The target is a thioesterase family protein from Bdellovibrionota.

Target sequence: MLESKFYPRFKDTDALGHINNASYSTWFEEARRPIFKFFVPDLDPKKWSLIIARIEVDFLAQGHYQKETTVKTWVEKVGNSSFVLVQEAYQENVVVARGKSFLVHFDYSTNKSVKIPDEIRKNLEALIVKGN

Starting minibinder sequence: SLAAEFDLDIRIRRVSDRRAIVDVRARRRRDGVVFVSRQEFRVSWRDGEVLGRQISMKQRGPPLAPDAEPVFLRLQALGERLVRQPGVLPPPRQ

Co-folded model of the target and the binder:
Amino acid sequence: MLESKFYPRFKDTDALGHINNASYSTWFEEARRPIFKFFVPDLDPKKWSLIIARIEVDFLAQGHYQKETTVKTWVEKVGNSSFVLVQEAYQENVVVARGKSFLVHFDYSTNKSVKIPDEIRKNLEALIVKGN
Amino acid sequence: SLAAEFDLDIRIRRVSDRRAIVDVRARRRRDGVVFVSRQEFRVSWRDGEVLGRQISMKQRGPPLAPDAEPVFLRLQALGERLVRQPGVLPPPRQ
């Protein structure tokens, strides 16, 4: 649903020209910015209202320096105060990494989870990809 | 620096000739918050050196840990360093 494009840098690769696994984690974070903007439109860290409670990543194939990386980001499900993102990194139609992130809407002043407002829920639900 | 900030409980085990699991439990000293990481590696040996390729990771903190993702990245890097240390994953016996 969401697409983000990243061009590997030399610092993203090892001595064999393969993309370091940590680079996918960084690109997945960067690709979440449009979703962060639903909650914090100006991305001001002092107004932040999200935490990531869990991350799971599978590294499915080796990526290469000379190829563009496309990250696809979508929503798997939306709970009352939490939601699940799925991300896939592609090079030339080959999925090289797949991530799942578990996020919680969170109020730092009270240190508690918060119900996802209806407008934000609508934006998240628009990113759900139909299965089967 | 991780050892300065966290009490680390690290367990590394071979689950087959070519697979190893690294489990890290990191308790942050300043507030007692616990982060956990499980990383799986494909392991091979070349000229007596360990070649470890991370094939998956699963990491979590408590539900209300607002700064978890920077910690997760550091734990990912820690796991990669640990499997490459000499003597940690010796070659399987023939």
């Amino acid at each position: 649903m969401l697409e983000s494009k990243f061009y590997p840098r030399f610092k993203d690769t090892d001595a064999l020209g393969h993309i370091n696994n940590a680079s996918y984690s960084t690109w997945f974070e960067e690709a979440r910015r449009p979703i962060f903007k639903f909650f914090v439109p100006d991305l001001d860290p002092k107004k932040w209202s999200l935490i990531i409670a869990r991350i799971e990543v599978d590294f499915l194939a080796q990526g290469h320096y000379q190829k563009e990386t496309t990250v696809k980001t979508w929503v798997e499900k939306v709970g009352n105060s939490s939601f699940v993102l799925v991300q896939e990194a592609y090079q030339e139609n080959v999925v090289v990494a797949r991530g799942k992130s578990f996020l919680v809407h969170f109020d730092y002043s009270t240190n508690k989870s918060v119900k996802i407002p209806d407008e934000i829920r609508k934006n998240l639900e628009a990113l759900i990809v139909k299965g089967n | 620096s991780l050892a300065a900030e966290f009490d680390l409980d690290i367990r590394i085990r071979r689950v087959s000739d070519r697979r190893a699991i690294v489990d890290v439990r990191a308790r942050r000293r300043r507030d007692g918050v616990v982060f956990v990481s499980r990383q799986e590696f494909r392991v091979s040996w070349r000229d007596g050196e360990v070649l470890g390729r991370q094939i998956s990771m699963k990491q979590r903190g408590p539900p209300l840990a607002p700064d978890a993702e920077p910690v997760f990245l550091r734990l990912q890097a820690l796991g990669e360093r640990l499997v490459r240390q000499p003597g940690v994953l010796p070659p399987p016996r023939q």

All structures here are computed rather than measured, so every effect on binding is a prediction.

What happens with Ala68→Ile + Glu80→Phe, both in the binder's helix?

Result: The pair is predicted to impair binding severely. Ala68 only grazes target Ile52, and Glu80 only grazes target Asn21. Larger hydrophobic side chains may crowd these spots, but the mutant has no reliable placement on the target to inspect. The starting design remains the template, the best design so far, on which each trial is built.

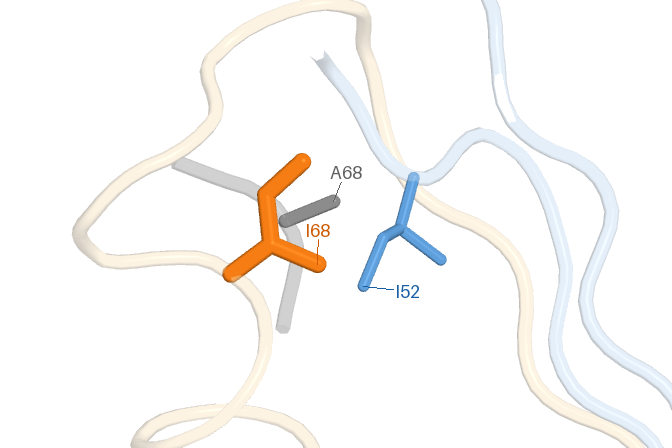
Ala68→Ile beside target Ile52, with the old side chain gray, the new one orange and target residues blue. Dashes in these pictures mark polar contacts in a single prediction; the text follows the consensus of the predictions, so the two can differ.

How does Phe72→His + Gln76→Lys, in the same helix, affect the binder?

Result: The modelled interface deteriorates sharply. In the template, Phe72 rests against target Ile55, while Gln76 touches target Ala22 and hydrogen-bonds to Ser25. Histidine is more polar than phenylalanine, and lysine cannot accept a hydrogen bond as glutamine can. Either could matter, though no dependable pose emerges.

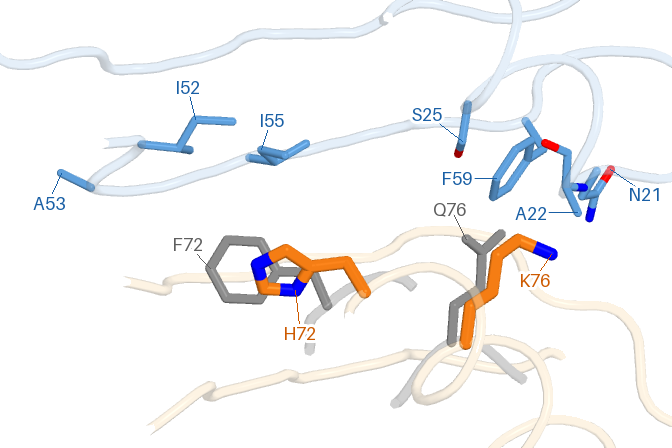
Phe72→His + Gln76→Lys, with target Ala22, Ser25 and Ile55 among the residues drawn.

What about Leu64→Lys + Pro66→Leu, in the loop before the helix?

Result: Predicted binding is essentially unchanged. Lys64 keeps leucine's contact with target Phe106 and adds Asn111, while Leu66 keeps proline's contact with target Tyr108 and adds Trp48. Binder Arg60 loses target Arg54. Lysine's long carbon stem may stand in for leucine here. The template stays.

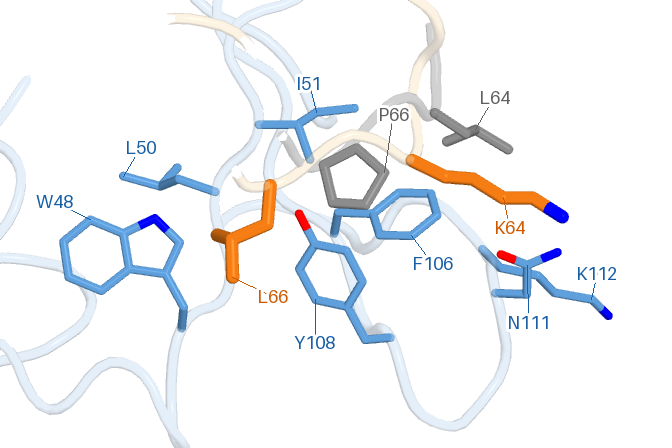
Leu64→Lys + Pro66→Leu near target Trp48, Phe106, Tyr108 and Asn111.

What follows from Ile55→Asn + Glu69→Asn, in the binder's fourth strand and its helix?

Result: This combination is predicted to diminish binding greatly. Asn55 preserves the backbone hydrogen bond to target Phe59. Glu69 had formed a salt bridge with target Arg32 and lain against target Ile55 and the like-charged Glu29, whereas the shorter Asn69 only hydrogen-bonds to Glu29. Lost reach may contribute, as may asparagine's weak preference for strands.

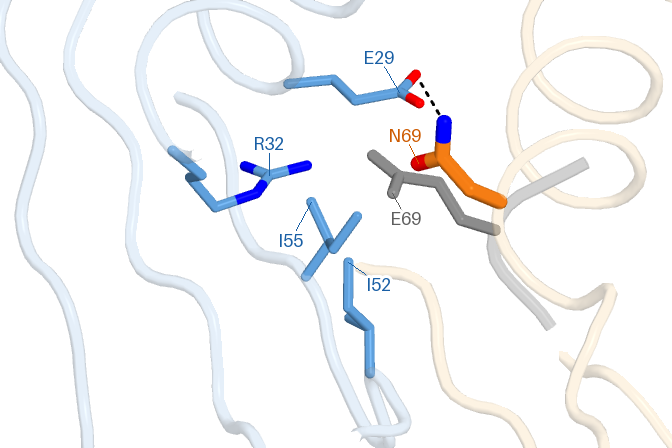
Glu69→Asn among target Glu29, Arg32, Ile52 and Ile55.

How does the fourth strand respond to Ile55→Met + Arg60→Tyr?

Result: The modelled interface deteriorates. Met55 still makes the backbone bond to target Phe59, and Tyr60 sits against target Arg54 as the arginine did, so the contacts do not explain the decline. Losing isoleucine's strand-favoring branched shape is one possibility.

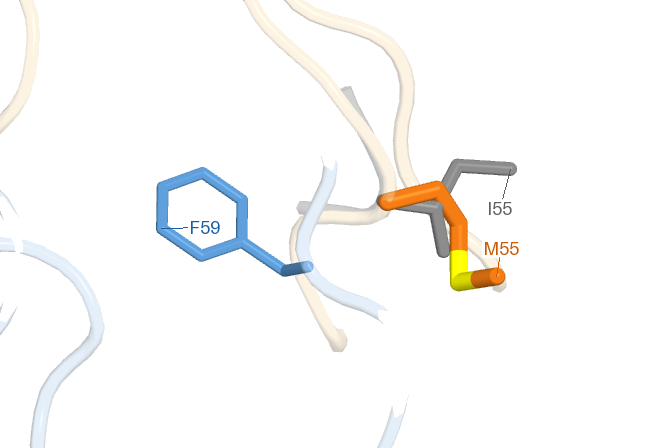
Ile55→Met next to target Phe59.

What does Arg53→Thr + Phe72→Lys do?

Result: A large loss of binding is predicted. The template's Arg53 touches target Gln62 from the strand, and Phe72 covers target Ile55 from the helix. The mutant cannot be placed with confidence. A charged lysine seems a poor partner for isoleucine, although the shorter Thr53 may share responsibility.

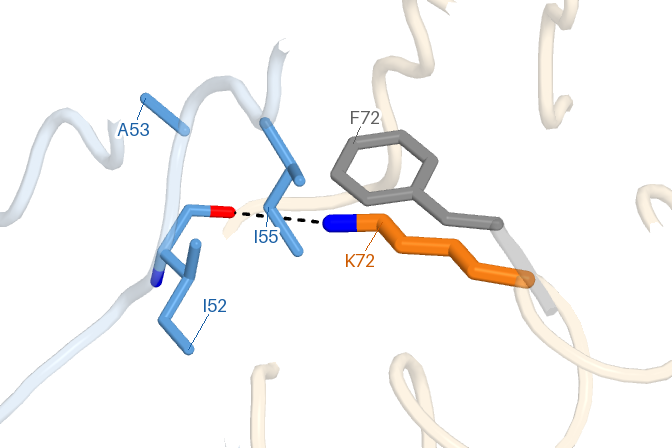
Phe72→Lys with target Ile52, Ala53 and Ile55.

And Lys58→Leu + Gln59→Asn, two neighbors in the binder's strand?

Result: Together they are predicted to impair binding heavily, leaving the pose uncertain. Binder Lys58 had lain against target Glu56, and Gln59 had paired its backbone with target Ile55. Leucine removes a positive charge beside an acidic residue, and asparagine may make the strand less regular.

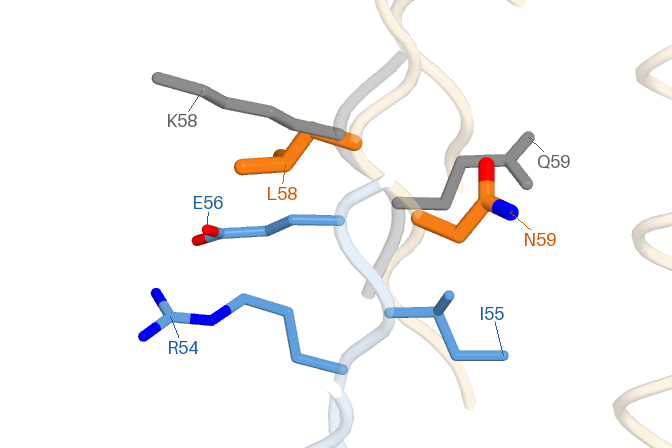
Lys58→Leu + Gln59→Asn opposite target Arg54, Ile55 and Glu56.

What comes of Arg53→Lys + Glu69→Gln?

Result: The modelled interface holds about level, and the template is retained. Lys53 only brushes target Gln62, Ile19 and Asn21. Gln69 stays against target Glu29 without the charge repulsion and replaces the salt bridge to Arg32 with a hydrogen bond. Binder Leu73 also settles against target Ser25. A negative charge at 69 thus appears dispensable, perhaps because glutamine keeps the same reach.

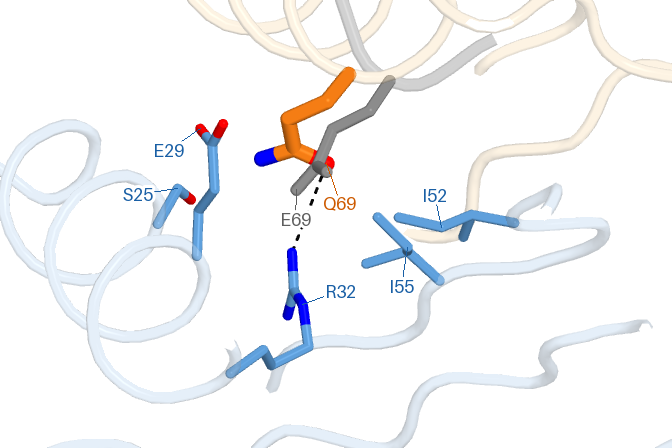
Glu69→Gln with target Glu29, Arg32 and their neighbors.

Where does Lys58→Gln + Glu69→Pro lead?

Result: The two mutations are predicted to diminish binding. Gln58 still meets target Glu56, but without a charge. Pro69 touches target Glu29 and gives up Arg32 and Ile55. Binder Arg60 also loses target Arg54, and Gly61 loses its backbone bond to target Ala53, suggesting that the end of the strand loosens.

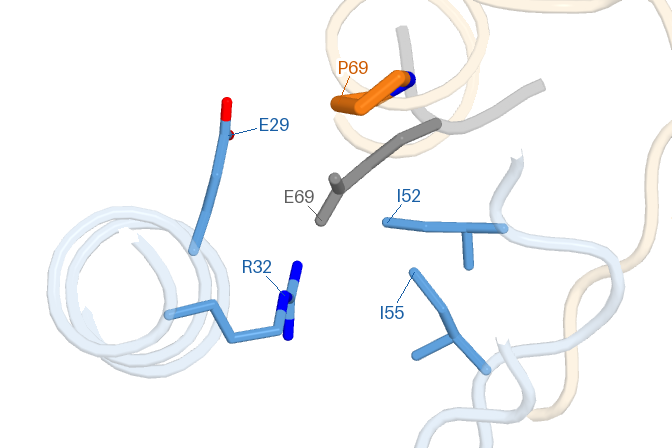
Glu69→Pro near target Glu29, Arg32, Ile52 and Ile55.

What is the effect of Gln54→Arg + Leu64→Lys?

Result: Predicted binding weakens, and the binder adopts a different pose. Gln54 had touched target Phe59 and hydrogen-bonded to Asn21 through a backbone group, while Leu64 had met target Phe106. Neither replacement holds a lasting contact. Lys64 was tolerated alongside Leu66, which casts suspicion on the long, charged Arg54 without isolating it.

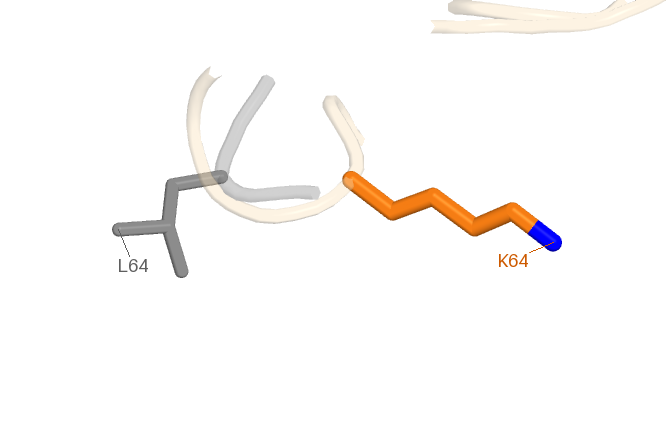
Leu64→Lys with the old binder laid onto the new pose, where no target residue is close enough to be drawn.

What becomes of the binder with Phe72→Val + Glu80→Gln, both in the helix?

Result: The modelled interface deteriorates badly, with no trustworthy pose. Valine is hydrophobic but may be too short to reach target Ile55 as Phe72 does. Glu80 only skims target Asn21, and glutamine is similar in shape. Together with the histidine and lysine variants, this suggests that 72 needs both bulk and nonpolar character, though each came with a second mutation.

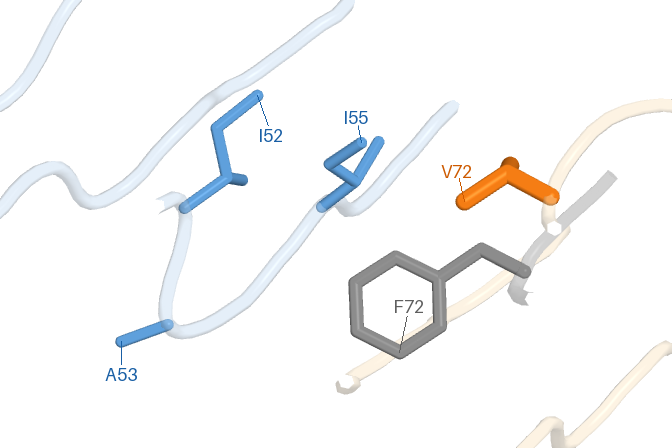
Phe72→Val facing target Ile52, Ala53 and Ile55.

How does the design fare with Lys58→Arg + Leu73→Phe?

Result: This pair is predicted to improve binding, and it becomes the template. Arg58 keeps the contact with target Glu56 and adds a hydrogen bond to the Val57 backbone and a salt bridge to Asp58, plausibly because its broad charged tip can serve several partners. In the helix, Leu73 had only skimmed target Ser25, whereas the larger Phe73 lies against both Ser25 and Thr26. Binder Pro66 gains target Phe106 and Phe72 gains target Ala53, while Met57 loses target Phe59. Either mutation, or both, could supply the gain.

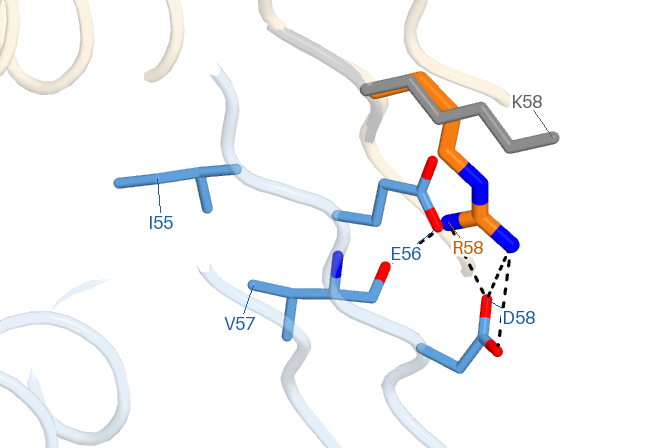
Lys58→Arg alongside target Glu56, Val57 and Asp58.

What happens with Arg58→Lys + Ala68→Val?

Result: The pair is predicted to diminish binding sharply. Lys58 retains target Glu56 but gives up the bonds to Val57 and Asp58. Binder Pro66 loses target Phe106, and Phe72 loses target Ala53. Val68 only grazes target Ile52, as alanine did. The size of the drop hints that a branched residue at 68 also costs something, echoing the isoleucine variant.

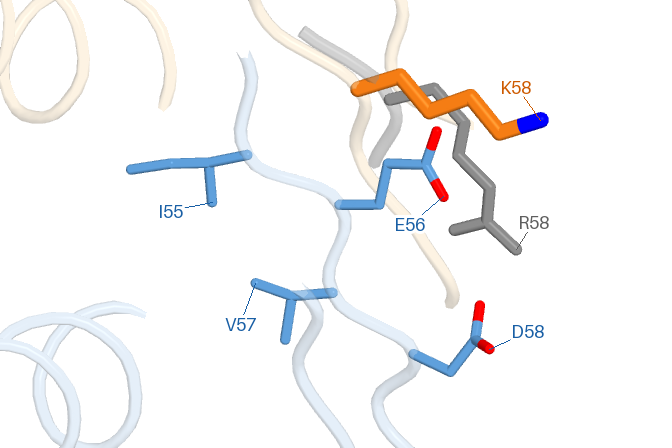
Arg58→Lys across from target Glu56, Val57 and Asp58.

And what of Arg58→Glu + Leu64→Arg?

Result: Here the modelled interface deteriorates. Glu58 finds a salt bridge with target Arg54, but it puts a negative charge beside Glu56 and loses Val57 and Asp58. Arg64 keeps target Phe106 and trades Ser113 for Asn111. Binder Met57 regains target Phe59, while Pro66 and Phe72 lose their recently added contacts. In this pose, the acidic patch appears to prefer a positive partner.

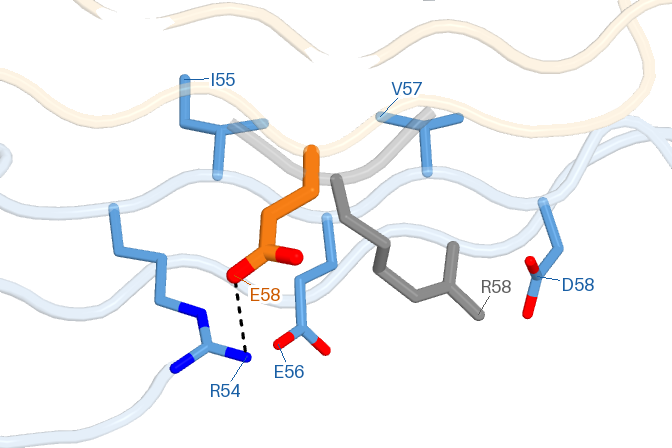
Arg58→Glu near target Arg54, Glu56 and Asp58.

How does Gly61→Phe + Phe73→Leu affect the loop and helix?

Result: These mutations are predicted to impair binding. Phe61 keeps the backbone bond to target Ala53 and adds contacts with Ile52 and Ile55, but Leu73 merely brushes target Ala22, Ser25 and Thr26. Binder Pro66, Glu69 and Phe72 lose target Phe106, Ile52 and Ala53, respectively. The new ring may nudge the helix aside, or the smaller Leu73 may support it less well.

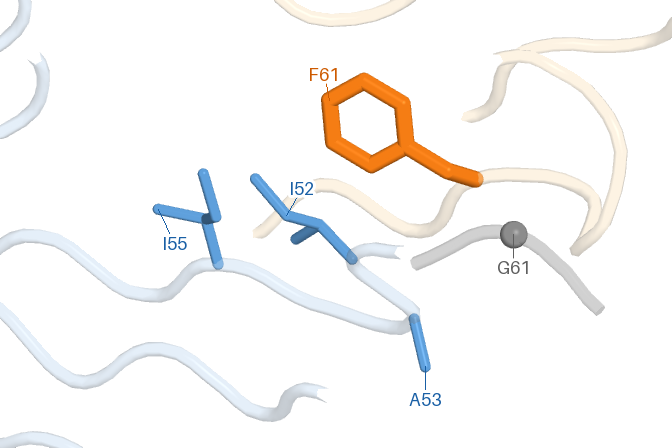
Gly61→Phe by target Ile52, Ala53 and Ile55.

What comes of Val36→Thr + Gln54→Gly, in the binder's third and fourth strands?

Result: The combination is predicted to boost binding greatly, and it becomes the template. Position 36 has no lasting target contact before or after. Gly54 gives up glutamine's bond to target Asn21 and only skims Val57, Asp58 and Phe59. The pose shifts, however, and the strand pairing slides by two residues. Binder Arg53 leaves target Gln62 and takes over the backbone bond to Phe59, while Ile55 replaces Met57 as the partner of target Val57 and also lies against its side chain. Removing the side chain at 54 may make room for this alignment, though a contribution from Thr36 cannot be excluded.

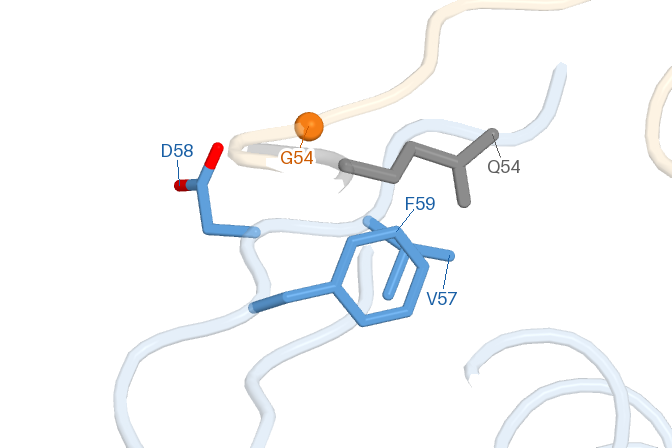
Gln54→Gly with the old binder laid onto the new pose, beside target Val57, Asp58 and Phe59.

This design is the best overall, with a confidently modelled interface and far better predicted binding than the start. It carries Val36→Thr + Gln54→Gly + Lys58→Arg + Leu73→Phe.

Final sequence: SLAAEFDLDIRIRRVSDRRAIVDVRARRRRDGVVFTSRQEFRVSWRDGEVLGRGISMRQRGPPLAPDAEPVFFRLQALGERLVRQPGVLPPPRQ

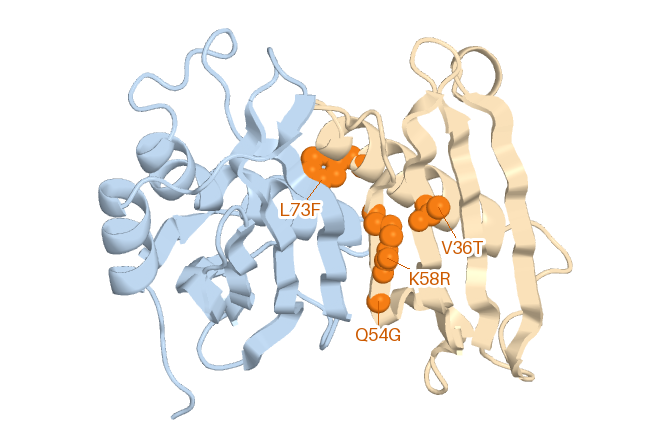
The final complex, with the target pale blue, the binder pale orange and the side chains that differ from the start as orange spheres.

What, then, does this target want from a binder? The predictions favor a strand that pairs with the target's own, joining binder Arg53, Ile55, Met57 and Gln59 through their backbones to target Phe59, Val57, Ile55 and Ala53, respectively. Branched, hydrophobic Ile55 suits that strand, and glycine at 54 accompanies the best alignment. Arginine at 58 looks useful in the earlier pose, but it ends up beside the like-charged target Arg54, so its value in the final pose is uncertain.

On the helix, the models favor phenylalanine at 72 against target Ile55 and at 73 against Ser25, Thr26 and Glu29. They also favor a polar side chain at 69 long enough to reach target Arg32, and glutamine at 76 bonded to Ser25. Loop positions 64 and 66 appear more forgiving. Judging from paired mutations, the changes to avoid are smaller or polar residues at 72, branched ones at 68, asparagine or proline at 69, asparagine in the pairing strand, and added bulk at 54 or 61.